# A helical minibinder against the sheet of CHY_0465

The target was CHY_0465, a UPF0145 protein from Carboxydothermus hydrogenoformans. Its site lay mostly across beta strands, where hydrophobic side chains sat alongside several acidic ones.

The target sequence: MLLATSGRLDGFKVTKYLGIVTGEAIMGTNFIRDLLASISDIIGGRSGAYEQQLEEARNIVLNEMSERAKRLGANAVIGISLDYESVGQSMLMVVATGTAVYIEPEM

The starting binder, 90 residues long: SDAERKRRMLRRDLRALDAQFAELLQRVRRFARYAYEMRKEQLKPVGDKGEAARLLERLARTIERFAAKVARKILKAYNFRKRGLIKDYQ

Backbone model:
């Protein structure tokens, strides 16, 4: 599954438009709390715990979106947009949106 | 006629796109409701009911703003595909 934020892929043409796909996740209070608690217990904890959570959340929603695209028969998702919203320190909402397509080499 | 057949196929494809758009908007609404209920449960133990109500109201507004942003992205993708469908059948 090819994932792109662009609406075009040089060297490829879109032969089928299969639909709009999304992936959604809420990174919950228990996961974030446990991760931050673990870092706090280890003197000199990492300042990047929030960034690590963002990366994990991104991967979760991209994978979900990809699986939904595969079920539509897609081999690519184009025009991908990621949106994040944190609510306090205990909830992160993440959504990916994109267009599921079938692409072929243009020659 | 060939033009009539193309218009009929375009209408069919636009109806399918409209149905998908409506379903995706419902998915966004369900996601927002789920996020709200999840946070509401986290605030249940707060003893100061006034504080809990204010926090919950702020949470609701934040979730709604996010849901609206996502809905606008879906609308943008819908409009992009709609224009492409019309062009393909010209």
């Amino acid at each position: 599954m090819l994932l792109a934020t662009s609406g075009r892929l040089d060297g490829f043409k879109v032969t089928k438009y299969l639909g709009i796909v999304t992936g959604e996740a809420i990174m919950g209070t228990n996961f974030i709390r446990d991760l931050l608690a673990s870092i706090s217990d280890i003197i000199g904890g990492r300042s990047g715990a929030y960034e690590q959570q963002l990366e994990e959340a991104r991967n979760i929603v991209l994978n979900e979106m990809s699986e939904r695209a595969k079920r539509l028969g897609a081999n690519a998702v184009i025009g991908i947009s990621l949106d994040y919203e944190s609510v306090g320190q205990s909830m992160l909402m993440v959504v990916a949106t994109g267009t599921a397509v079938y692409i072929e080499p243009e020659m | 006629s060939d033009a009539e057949r193309k218009r009929r196929m375009l209408r069919r494809d636009l109806r399918a796109l409209d149905a998908q758009f409506a379903e995706l908007l419902q998915r966004v609404r369900r996601f927002a409701r789920y996020a709200y209920e999840m946070r509401k449960e986290q605030l249940k133990p707060v003893g100061d009911k006034g504080e809990a109500a204010r926090l919950l109201e702020r949470l609701a507004r934040t979730i709604e703003r996010f849901a609206a942003k996502v809905a606008r992205k879906i609308l943008k993708a819908y409009n992009f595909r709609k224009r492409g469908l019309i062009k393909d059948y010209q």

The binder laid two helices over this surface. Helix 1 ran from the target's Ile20 toward Ile26 and Met91, and helix 2 came back over the target's Met93, Val95 and Asp83 to Tyr17. Every structure here was predicted, and every effect on binding was computed from those structures rather than measured. Each round tested one mutation against the best design so far, which we will call the template.

## Helix 2 near the target's Tyr17

Round 1 was R81W, and by the model it made the design less likely to bind. The binder's Arg81 had rested against the target's Tyr17. Tryptophan kept that contact, hydrogen-bonded to the Tyr17 backbone and reached the target's Leu18, Gly19 and Thr99. Elsewhere, binder Met38 met target Met91, while binder Gln20 lost its packing on target Ile20. The large ring may have unsettled the neighbouring helix, and the template kept arginine.

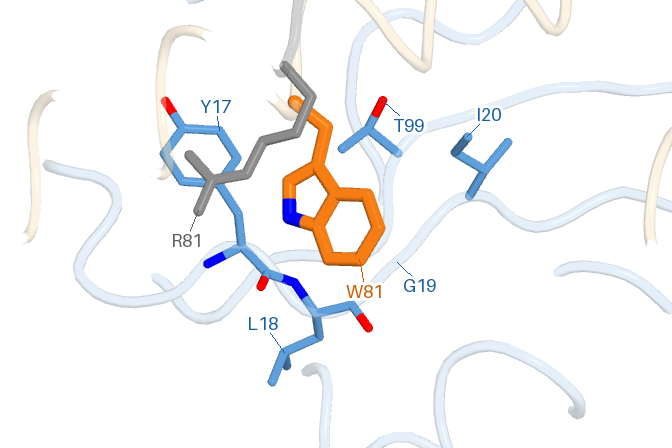
R81W is shown with the old side chain in gray, the new one in orange, and the target's Tyr17, Leu18, Gly19, Ile20 and Thr99 in blue. Here and below, any dashes link polar atoms that lie close in one sampled model; some don't hold up in repeat predictions, and the text doesn't count them.

D88M, in round 2, left the modelled chance of binding about where it was. This position lay near the binder's C-terminus, and neither aspartate nor methionine made lasting contact with the target. The template did not change.

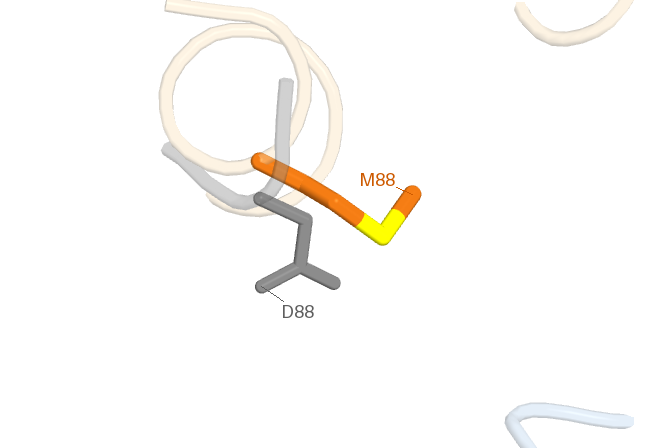
The binder's D88M mutation, with no target residue near enough to draw.

## Across the face of the sheet

In round 3, A35L gave a design that the model found far less likely to bind. Ala35, on helix 1, had only grazed the target's Ile26, Met91 and Met93. Leucine would suit those hydrophobic neighbours chemically, but the binder could no longer be placed with confidence. There was probably room for little more than a methyl group.

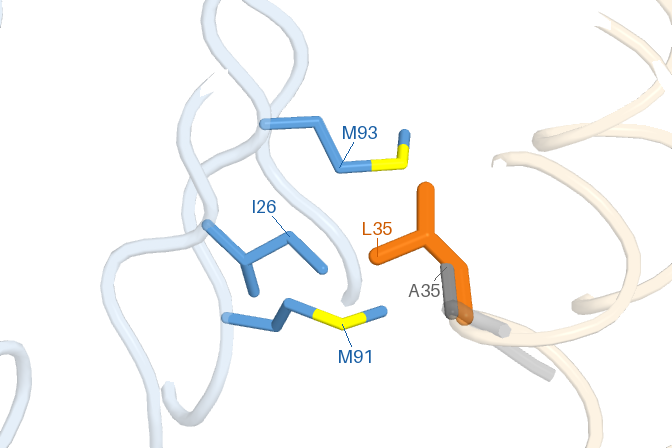
A35L beside the target's Ile26, Met91 and Met93.

Round 4 tried K73Y, and predicted binding became far less likely. The binder's Lys73, on helix 2, had formed a salt bridge with target Asp83 and a hydrogen bond with target Ser81. Tyrosine replaced a flexible, positive side chain with a neutral ring, which plausibly explains why no reliable complex emerged.

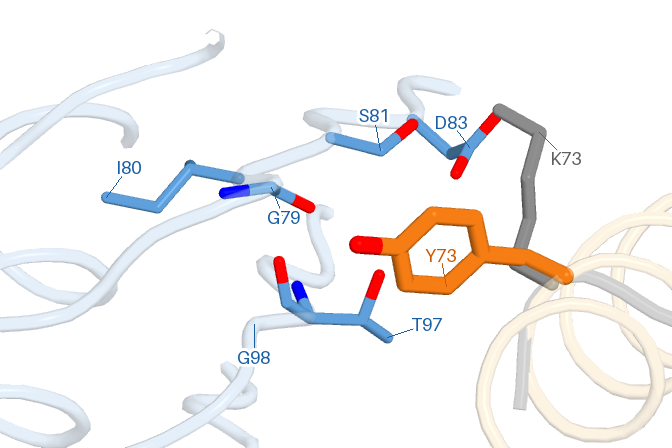
K73Y laid onto the template's pose, near target residues including Ser81, Asp83 and Thr97.

With I74F in round 5, the design was much less likely to bind, by the model. The binder's Ile74 had lightly brushed the target's Ile20, Thr22 and Thr97, and phenylalanine left the docking uncertain. As at binder position 35, a light contact apparently did not mean spare room.

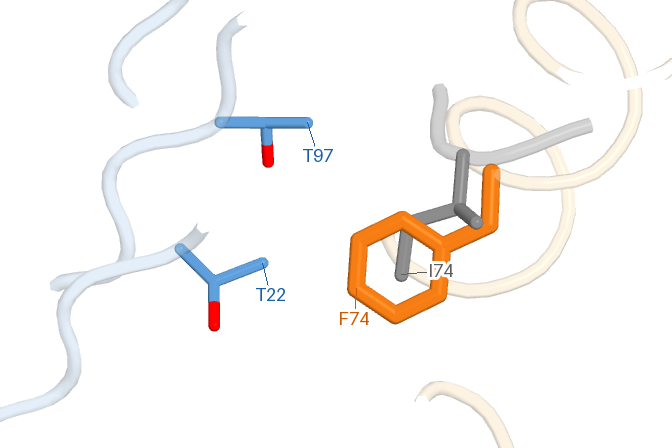
I74F next to the target's Thr22 and Thr97.

## Helix 1 at the backbone of the target's Ile20

Round 6 introduced Q20Y, which the model judged far less likely to bind. The binder's Gln20 had lain against the target's Gly19 and Ile20 and hydrogen-bonded to the Ile20 backbone. Tyrosine gave no dependable pose, perhaps because its ring could not fit so close to the strand. The starting design remained the template.

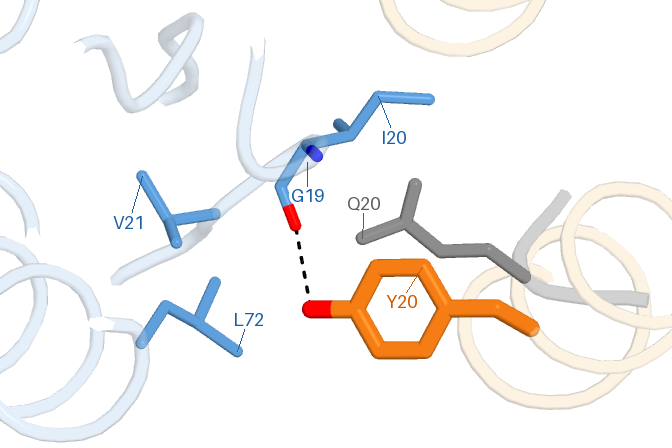
Q20Y with the target's Gly19, Ile20, Val21 and Leu72.

Round 7 introduced Q20N, which the model judged far more likely to bind. Asparagine kept the backbone hydrogen bond and the packing at target Ile20, but let go of Gly19. Binder Leu17 now met target Tyr17, and binder Met38 met target Met91. An amide on a side chain one carbon shorter may have let helix 1 settle more comfortably on the sheet. Q20N entered the template.

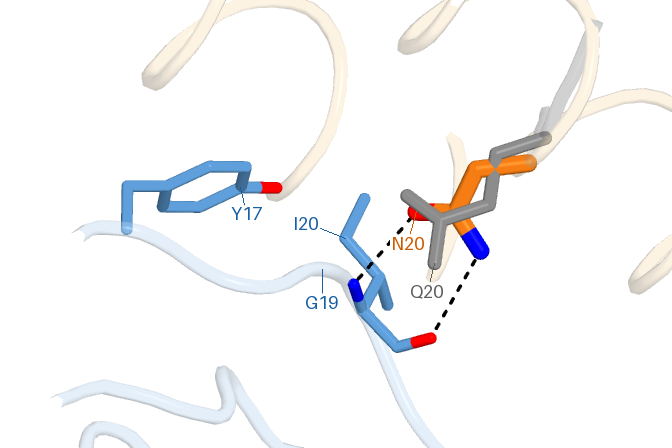
Q20N with the target's Tyr17, Gly19 and Ile20.

## The middle of helix 2

F66Q, in round 8, made binding far less likely in the prediction. The binder's Phe66 had spread across the target's Asp83, Tyr84, Glu85, Met93 and Val95. With glutamine, the model found no convincing placement. A polar amide was presumably a poor substitute for a broad ring covering the sheet.

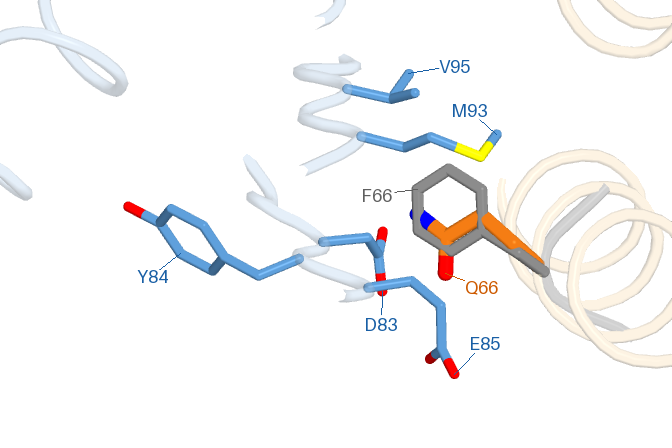
F66Q over the target's Asp83, Tyr84, Glu85, Met93 and Val95.

The model rated round 9's I63W much less likely to bind. The binder's Ile63 had leaned on target Met93, whereas tryptophan found no stable partner, and binder Leu17 lost its contact with target Tyr17. The larger side chain seems to have been the wrong shape for the spot.

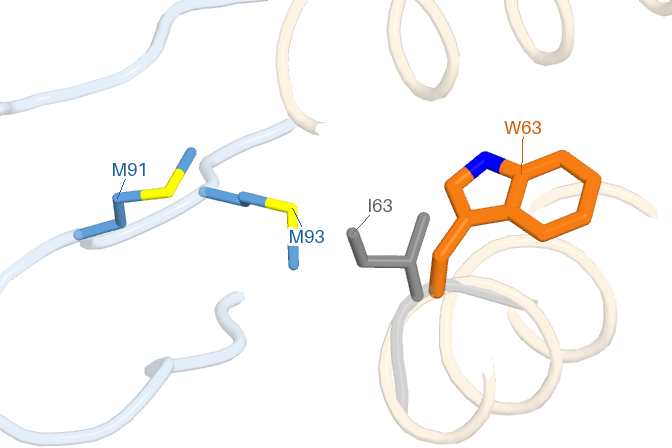
I63W near the target's Met91 and Met93.

Round 10 brought K69I, and the computed likelihood of binding fell sharply. In this template, the binder's Lys69 had lain against target Asp83 and formed a salt bridge with it. Isoleucine made no persistent contact, the binder shifted, and its Leu17 and Met38 came off the target's Tyr17 and Met91, respectively. Together with round 4, this suggested that positive charge around Asp83 helped position helix 2.

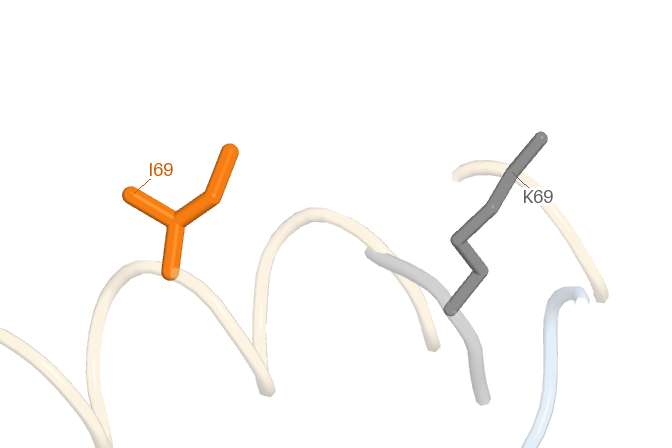
K69I, with the old binder laid onto the new pose and no target residue close enough to draw.

After F66L in round 11, the design was far less likely to bind, according to the model. Leucine preserved the hydrophobic character of the binder's Phe66, yet like glutamine it yielded no trustworthy complex. The patch around the target's Met93 and Val95 probably needed the ring's size and flatness as well.

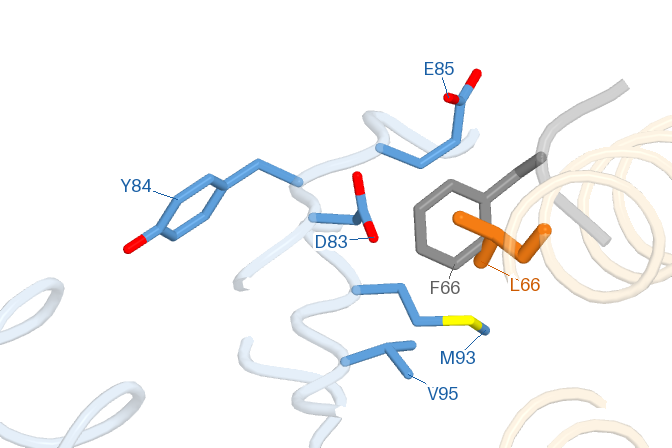
F66L over the target's Asp83, Tyr84, Glu85, Met93 and Val95.

Round 12 tested A67K, which came out much less likely to bind in the model. Neither the binder's Ala67 nor the lysine held a contact with the target, so direct contacts did not explain the result. The binder did adopt a different pose, possibly because a long, charged side chain disturbed the packing of its own helices. The template still carried only Q20N.

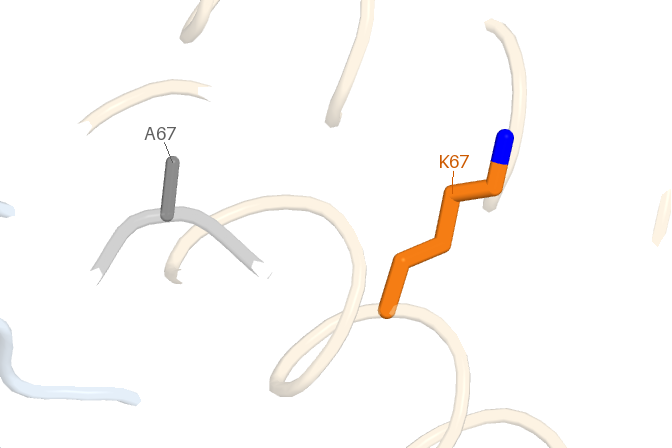
A67K, with the old binder overlaid on the new pose and no target residue within drawing range.

## Along helix 1

N20M, in round 13, lowered the predicted likelihood of binding. Methionine touched the target's Gly19 and Ile20 but lost the backbone hydrogen bond made by the binder's Asn20. Binder Lys73 gained packing on target Asp83, while binder Leu17 left target Tyr17. Since glutamine had also made the hydrogen bond, asparagine's advantage probably came from combining it with a short side chain. Asn20 stayed.

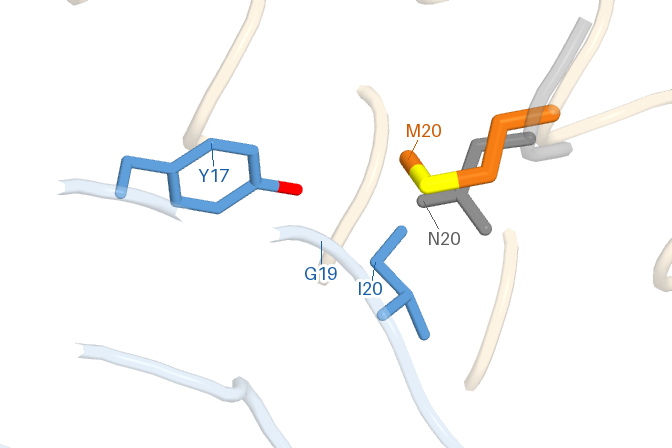
N20M beside the target's Tyr17, Gly19 and Ile20.

Round 14 was R27W, and by the model the design became far less likely to bind. The binder's Arg27 had sat close to the target's Arg68, a like charge. Tryptophan removed that pairing, but the model could not settle on a pose. The ring may have been too bulky, or arginine may have been useful beside the target's acidic Glu24. The template kept Arg27.

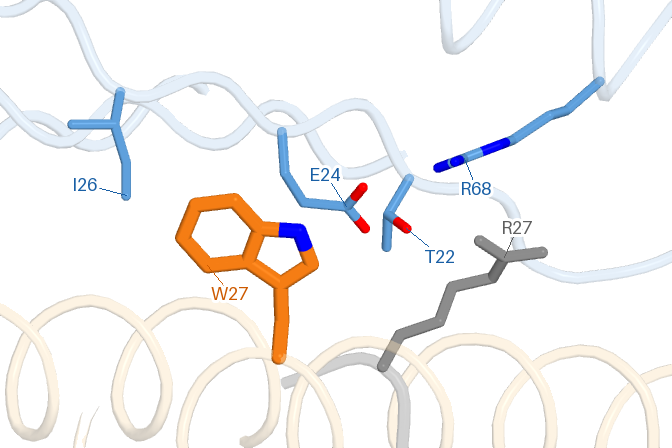
R27W laid onto the template's pose, with the target's Thr22, Glu24, Ile26 and Arg68.

## The C-terminal stretch of helix 2

Round 15 applied D88M to the template carrying Asn20, and the model found it more likely to bind. Again neither side chain had a steady target partner, and binder Leu17 lost its contact with target Tyr17, so the contacts left the gain unexplained. The same mutation had been neutral in round 2, a reminder that an effect can depend on the rest of the sequence. D88M was carried forward.

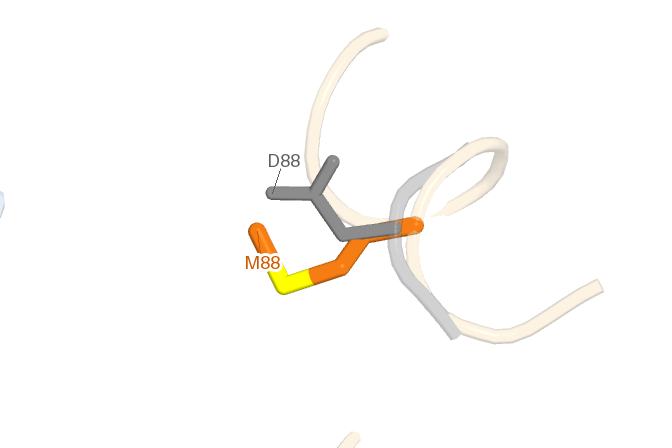
D88M on the binder, with no target residue close enough to appear.

With R81I in round 16, predicted binding became more likely. Where the binder's Arg81 had touched only target Tyr17, isoleucine also reached Gly19, Ile20 and Thr99. On helix 1, Leu17 and Phe21 gained contact with target Ile20, and Leu24 with target Thr22. Tryptophan had covered similar ground in an earlier template, but a compact hydrophobic side chain may have filled the space while letting both helices sit close. R81I joined the template.

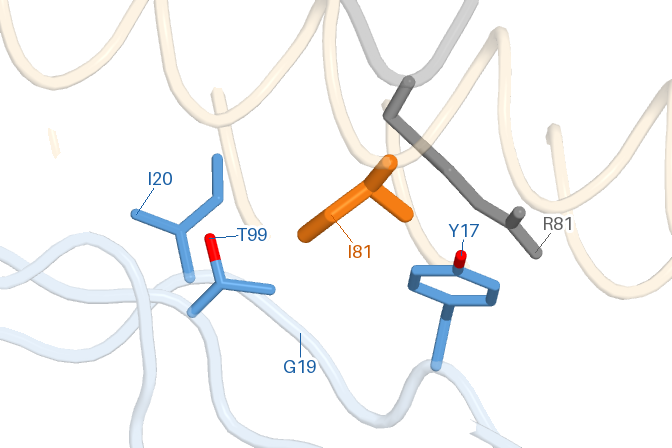
R81I among the target's Tyr17, Gly19, Ile20 and Thr99.

L85I, in round 17, made no appreciable difference to the modelled likelihood of binding. Both leucine and isoleucine rested on target Tyr17, and binder Met88 picked up a contact with target Val14. The position seemed to tolerate either shape, and the template kept Leu85.

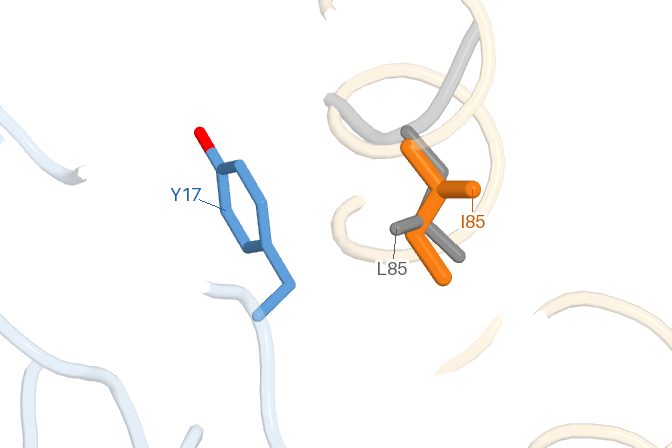
L85I against the target's Tyr17.

## The whole interface

The best design carried Q20N, R81I and D88M. Its interface was confidently predicted, and by the model it was far more likely to bind than the starting design.

Its sequence: SDAERKRRMLRRDLRALDANFAELLQRVRRFARYAYEMRKEQLKPVGDKGEAARLLERLARTIERFAAKVARKILKAYNFIKRGLIKMYQ

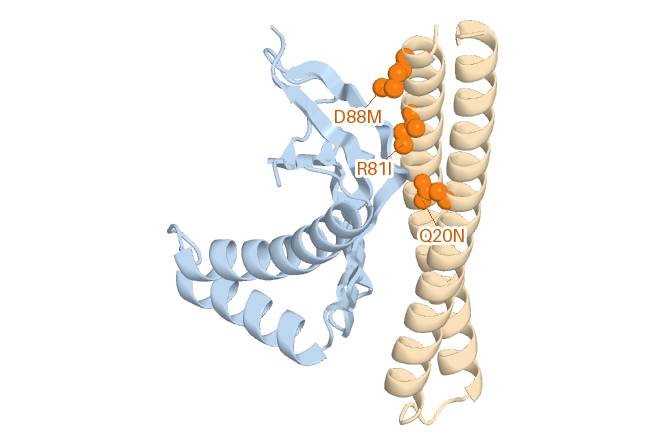
The final complex, with the target in pale blue, the binder in pale orange, and the side chains changed by Q20N, R81I and D88M as orange spheres.

So what did this target want from a binder? Around the target's Tyr17 and Ile20, the predictions favored a short amide at binder position 20 to hydrogen-bond with the backbone, and a compact hydrophobic residue at 81. Either leucine or isoleucine served at 85. Methionine was favored at 88 once Asn20 was present, and in the final complex it lay against the target's Thr15 and Tyr17.

Over the target's Ile26, Met93 and Val95, the modelled interface rested on the binder's aromatic Phe31 and Phe66, with a small Ala35 and a medium-sized Ile63 nearby. Beside the target's Asp83, the predictions favored keeping the binder's positive Lys69 and Lys73.

They argued against replacing those lysines with neutral residues, removing the ring at binder position 66, or putting leucine at 35 or lysine at 67. They also disfavored every new aromatic ring tried, at binder positions 20, 27, 63, 73, 74 and 81. On this sheet, fit appeared to matter more than added bulk.